Reading substitutions in a minibinder against a CD1375-like protein

The target is a CD1375-like domain-containing protein, or possibly one domain of it. Its binding site combines a largely hydrophobic N-terminal helix with neighbouring helices and a loop.

Target sequence: MKILLLLVRIFLQEEGIDMMIKLFAIDLYYGRMAWSSFVKKGFSEFINNKTKEQLAIMCDEELLAEILAS

The binder is a helical miniprotein of 83 residues that meets this site mainly through its first and third helices.

Starting binder sequence: STKLEDFVEENEDKADEFVRKAIKARIEGPTDEEVKELYDLADELKEDFKKKYGDESEREGDILAFVLALIIGVALADYLARQ

A model of the two together, with the target as the first chain:
Amino acid sequence: MKILLLLVRIFLQEEGIDMMIKLFAIDLYYGRMAWSSFVKKGFSEFINNKTKEQLAIMCDEELLAEILAS
Amino acid sequence: STKLEDFVEENEDKADEFVRKAIKARIEGPTDEEVKELYDLADELKEDFKKKYGDESEREGDILAFVLALIIGVALADYLARQ
């Protein structure tokens, strides 16, 4: 069965990484996932930093600090 | 094809096992052991990719990690909501 291959191909598209970052940032913003849980997924430091940048656009300083401490 | 596509094709048995277990978990509701098995299989796939291709394929490793996390999130949505 080729489900994993199909999904991989979808996210290999040019905008796949950007979509990935935005989806995680939304979950973190609404409190659906703790920051510590996100980090445990084992992404590169590039992804972690881009997710922080996206959260910084969405959050004031107080909320951002709360999310990153979670 | 990319290294990630080649990897998934080369590891079709483990990829198929992961997907089958995720579907079963979604449909039947998983035990704690079955949940652990899903996370362990995802970790194996991520580690195998990193071992074979190293840091030079970091983008593709991130895509693999994301897709596995996406599948687990869908499969375990009800289980995780109850934690």

All structures and outcomes here are predictions from modelled target–binder complexes, not measurements. Each variant makes substitutions in the best binder so far, the parent sequence, and is compared with it.

Binder Glu9, in helix 1, lies against target Leu5 and forms a salt bridge with target Arg9. Does Glu9→Asp weaken or strengthen the association?

Prediction: It does neither, and the parent sequence stays. The shorter acid loses both contacts but pairs with target Lys2, which may compensate.

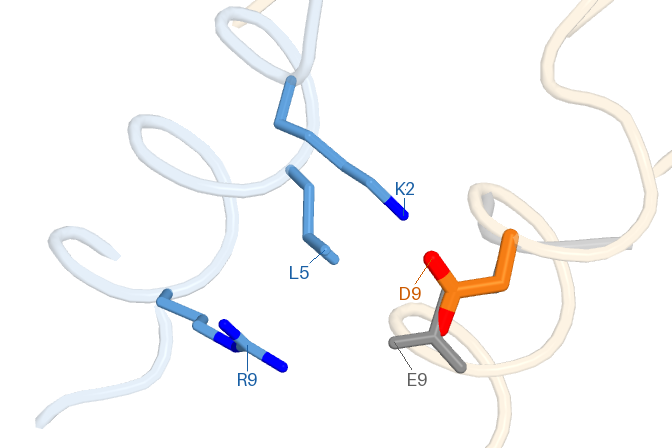
Glu9→Asp beside target Lys2, Leu5 and Arg9, with the old side chain gray, the new one orange and target residues blue. In every panel, a dashed line is a polar contact in that particular model; the text follows the consensus of the predictions, so the two can differ.

Binder Leu4, in helix 1, touches target Val8, and binder Leu70, in helix 3, touches target Phe11. Does Leu4→Met/Leu70→Asn raise binding?

Prediction: No, it lowers it sharply, and the variant is dropped. The binder cannot be placed reliably, so contacts offer no explanation. Polar asparagine may suit a hydrophobic helix face poorly, but neither substitution is tested alone.

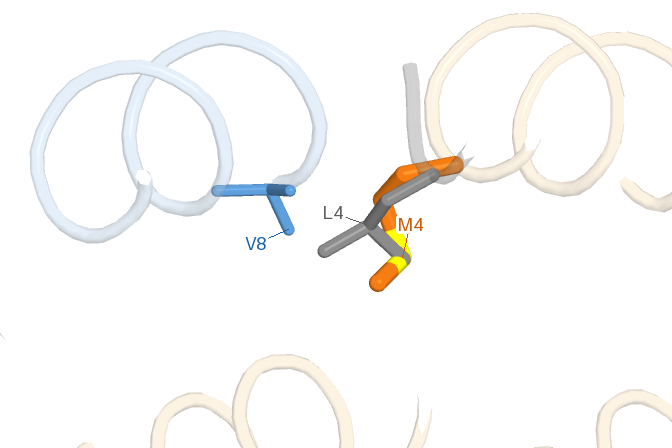
Leu4→Met with target Val8.

In binder helix 3, Arg59 rests on target Ile17, while Ala69 grazes target Lys41. How does Arg59→Leu/Ala69→Phe affect recognition of the target?

Prediction: Recognition improves, and this becomes the parent sequence. The leucine meets target Phe46 and Ile47, and the phenylalanine meets target Lys41 and Phe43. Covering these nonpolar surfaces plausibly helps, though the credit cannot be divided.

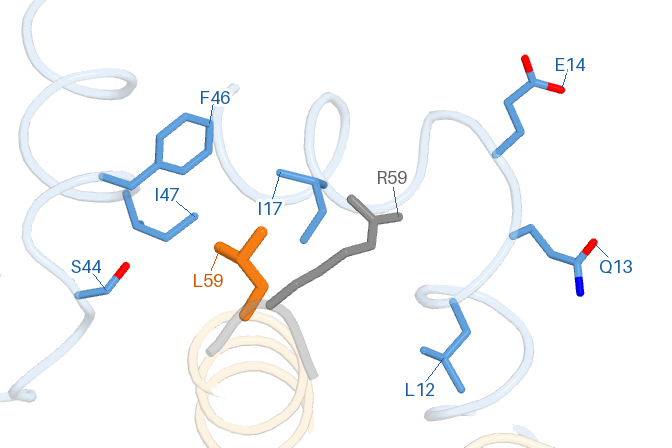
Arg59→Leu among target residues including Ile17, Phe46 and Ile47.

Also in binder helix 3, Glu58 contacts target Ser44 and Leu68 contacts target Leu4. Is Glu58→Gln/Leu68→Glu a gain-of-affinity variant?

Prediction: No, affinity falls steeply, and the pair is discarded. The glutamine keeps its contact, but the new glutamate hardly reaches target Leu4, and binder Ala65 and Phe66 lose target Phe43. A charge on the hydrophobic face is the likelier cause.

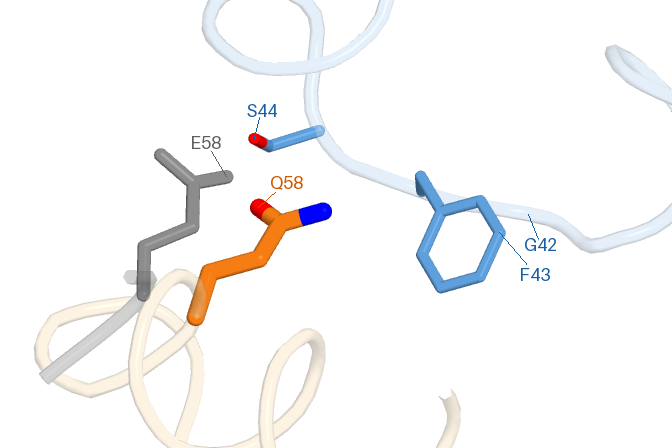
Glu58→Gln beside target Gly42, Phe43 and Ser44.

Binder Thr2, in the opening loop, touches target Leu12, and binder Asp16, in helix 1, brushes target Met1. How would binding shift with Thr2→Met/Asp16→Phe?

Prediction: It would probably weaken greatly, so the parent sequence stands. No dependable arrangement of the complex emerges. Bulky hydrophobic groups may fit these edge positions badly, but that is conjecture.

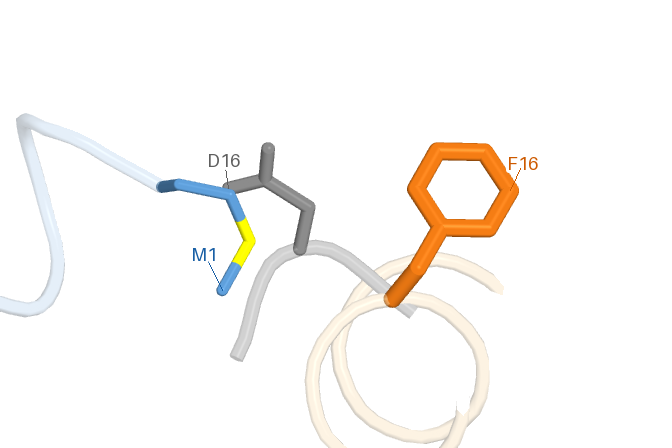
Asp16→Phe with target Met1.

Binder Gly73, in helix 3, has no lasting contact with the target. Does Gly73→Asp weaken or strengthen the association?

Prediction: It strengthens it, and the substitution is carried forward. The aspartate makes no lasting contact either, so contacts do not explain the gain. Replacing flexible glycine may steady the helix.

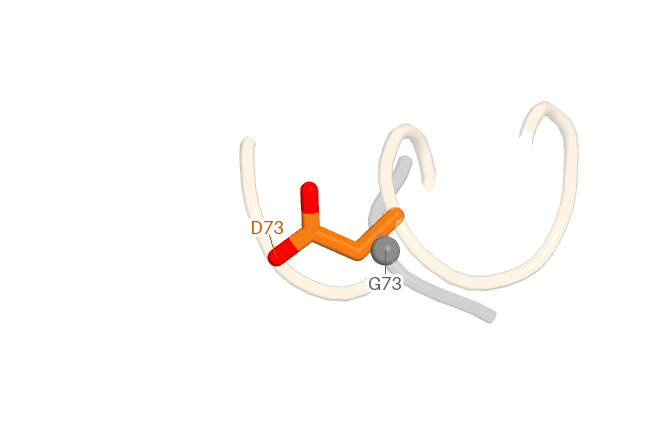
Gly73→Asp, with no target residue near enough to draw.

Binder Val8, in helix 1, sits against target Leu4 and Leu5. In binder helix 3, Glu60 skims target Leu12, and Phe69 covers target Lys41 and Phe43. Does Val8→Ile/Glu60→Leu/Phe69→Ala raise binding?

Prediction: No, it lowers it, and nothing is kept. The isoleucine adds target Val8, the leucine still only skims, and the alanine loses the ring's contacts. Binder Leu4, Glu9 and Ala15 also lose some packing. Removing the ring may contribute, but its effect is not isolated.

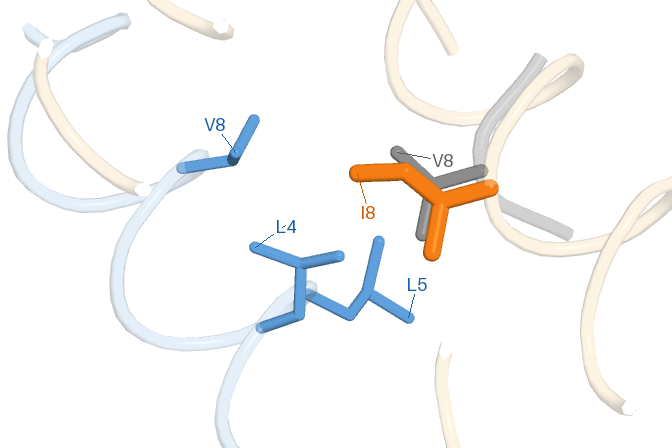
Val8→Ile with target Leu4, Leu5 and Val8.

Binder Glu33, in helix 2, lies outside the interface. What does Glu33→Lys do to recognition?

Prediction: Recognition looks essentially the same, and the parent sequence stays. Binder Asp16, Val19 and Arg20 pick up target Met1, but the lysine remains away from the target, which probably explains why reversing the charge matters little.

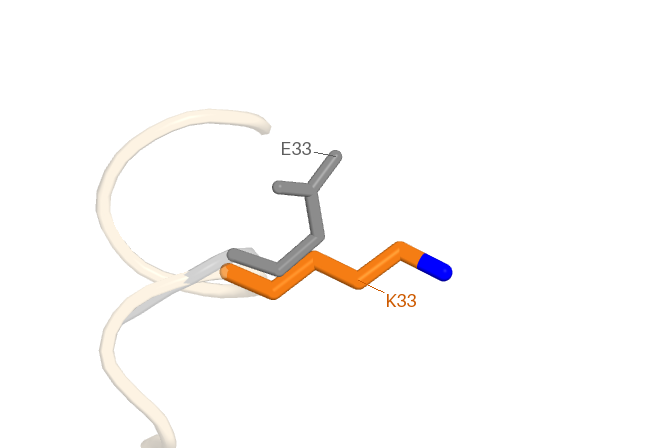
Glu33→Lys, with no target residue in drawing range.

In binder helix 2, Leu38 has no regular target partner and Lys46 just reaches target Lys41. Binder Ala65, in helix 3, touches target Phe43. Is Leu38→Ile/Lys46→Leu/Ala65→Lys a gain-of-affinity variant?

Prediction: Yes, affinity improves, and all three join the parent sequence. Binder Lys65 keeps the contact with target Phe43 and hydrogen-bonds to the backbone of target Lys41 and Gly42, while binder Phe69 loses target Phe43. Neither helix 2 residue holds a target contact. The lysine's reach to the loop may help, as may changes within the binder's fold.

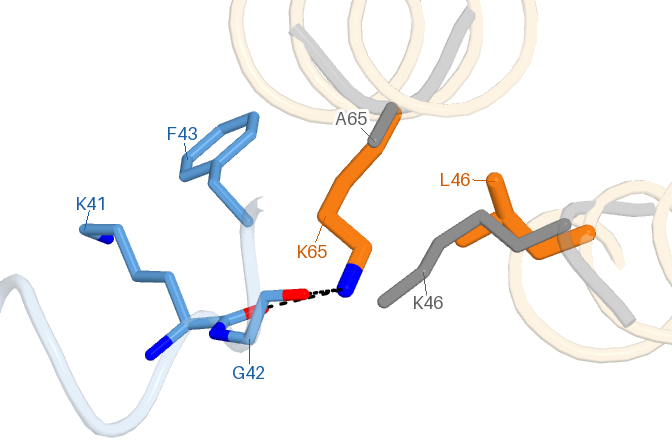
Ala65→Lys and Lys46→Leu with target Lys41, Gly42 and Phe43.

In binder helix 1, Val8 touches target Leu4 and Leu5, and Ala15 touches target Leu4. Binder Val67, in helix 3, nestles among target Leu7, Val8 and Phe11. How would binding shift with Val8→Met/Ala15→Met/Val67→Ile?

Prediction: It would likely weaken, so the variant is set aside. Both methionines reach target Met1, but binder position 15 loses target Leu4, the isoleucine loses target Val8, and binder Glu9 loses its salt bridge. Enlarging all three side chains may disturb a close fit.

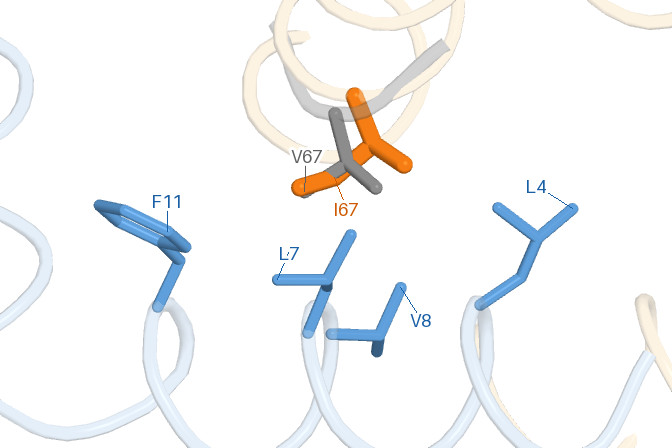
Val67→Ile with target Leu4, Leu7, Val8 and Phe11.

Binder Asp6, in helix 1, makes no consistent target contact. Does Asp6→Lys weaken or strengthen the association?

Prediction: It does neither, and is not adopted. The lysine also finds no partner, suggesting that charge here matters little.

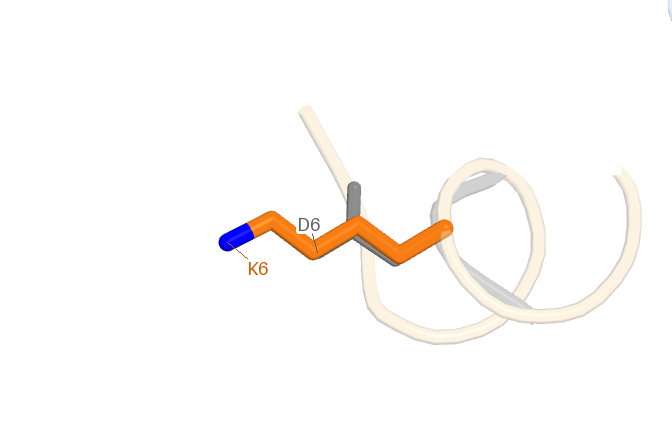
Asp6→Lys, with no target residue close enough to show.

Binder Asp16 brushes target Met1, and binder Leu68 leans on target Leu4. Does Asp16→Ser/Leu68→Ile raise binding?

Prediction: No, binding is flat, and the parent sequence stands. The serine loses touch with the target, and the isoleucine only grazes target Leu4. Glutamate loosens that contact too, so the earlier loss may owe more to charge than to packing.

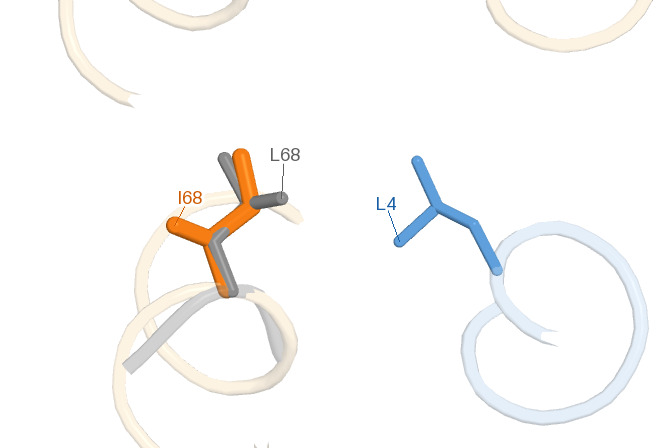
Leu68→Ile with target Leu4.

Binder Leu4 contacts target Val8 and Leu12, binder Glu58 contacts target Ser44, and binder Leu59 contacts target Phe46. What is the effect of Leu4→Val/Glu58→Thr/Leu59→Trp on recognition?

Prediction: Recognition suffers, and the variant is dropped. The valine keeps both partners and the tryptophan adds target Ile17, but the threonine loses target Ser44. That loss, the tryptophan's bulk, or the lower helix preference of valine and threonine could be responsible.

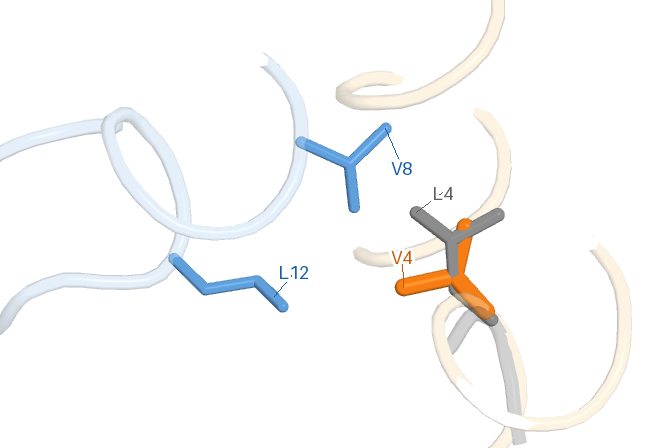
Leu4→Val with target Val8 and Leu12.

Binder Ile38 sits apart from the target. Is the reversion Ile38→Leu a gain-of-affinity substitution?

Prediction: No, affinity is about unchanged, and isoleucine stays. The leucine is likewise out of contact. The earlier three-part gain therefore probably comes from binder position 46, 65 or both.

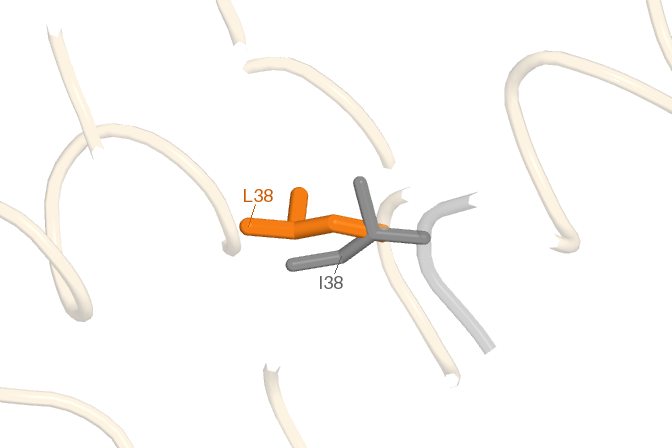
Ile38→Leu, with no target residue near enough to appear.

Binder Val8 touches target Leu4 and Leu5, while binder Lys65 bonds to the target loop's backbone and rests on target Phe43. How would binding shift with Val8→Ile/Lys65→Leu?

Prediction: It would probably not shift, and the parent sequence remains. The isoleucine again adds target Val8. The leucine gives up the hydrogen bonds but lies against target Gly42 and Phe43, so nonpolar packing may be able to replace them.

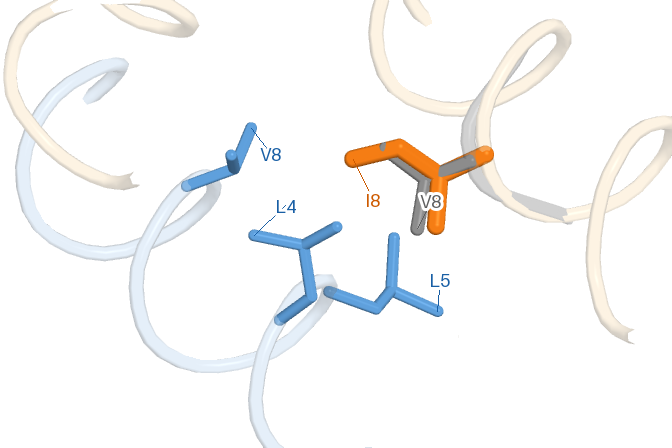
Val8→Ile beside target Leu4, Leu5 and Val8.

Binder Thr2 touches target Leu12, while binder Lys3 in helix 1 and Val74 in helix 3 have no stable target partners. How does Thr2→Ser/Lys3→Pro/Val74→Ile affect recognition?

Prediction: It looks essentially the same, and none is kept. The serine scarcely reaches target Leu12, which binder Glu60 now contacts, and the other two stay uninvolved. Proline is often tolerated at the start of a helix, which may apply here.

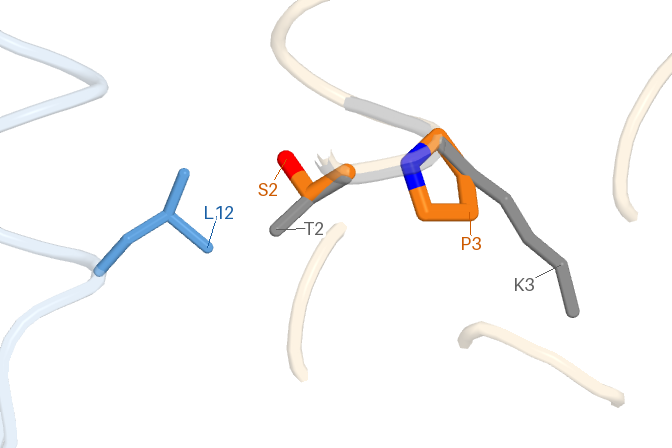
Thr2→Ser and Lys3→Pro with target Leu12.

The best design carries Leu38→Ile/Lys46→Leu/Arg59→Leu/Ala65→Lys/Ala69→Phe/Gly73→Asp. It is predicted to bind far better than the starting design, with a confidently modelled interface.

Final binder sequence: STKLEDFVEENEDKADEFVRKAIKARIEGPTDEEVKEIYDLADELLEDFKKKYGDESELEGDILKFVLFLIIDVALADYLARQ

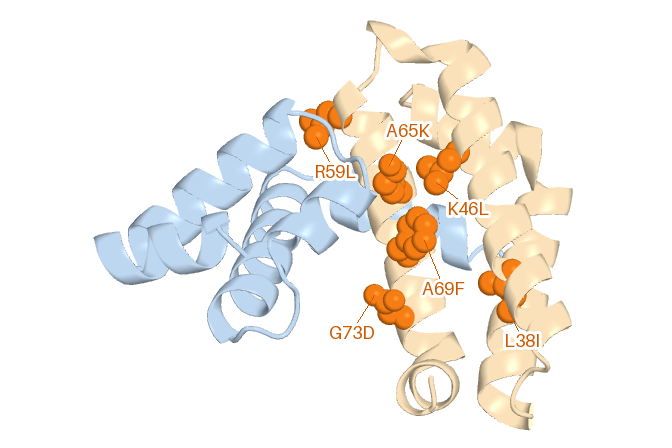
The final complex, with the target pale blue, the binder pale orange and side chains that differ from the start as orange spheres.

The predictions favor a closely fitted hydrophobic face against the target's N-terminal helix, supplied by binder Leu4, Val8, Ala15, Val19, Val67, Leu68 and Ile71. Binder Ile63 and Phe66 extend it around target Phe11. Acids flank this face: binder Glu5 and Glu9 pair with target Arg9, and binder Asp62 hydrogen-bonds to target Ser44. Several of these positions are never varied, so their roles rest on modelled contacts alone.

Near the target loop, the predictions favor binder Leu59 together with Phe69, and a long side chain at binder position 65, where lysine or perhaps leucine serves. Outside the interface, they prefer aspartate to glycine at binder position 73 and are indifferent to charge reversal at 6 or 33.

The warnings all come from combined substitutions. They point away from polar or charged groups at binder positions 68 and 70, bulky hydrophobic groups at 2 and 16, enlarging 8, 15 and 67 together, and combining tryptophan at 59 with beta-branched residues at 4 and 58.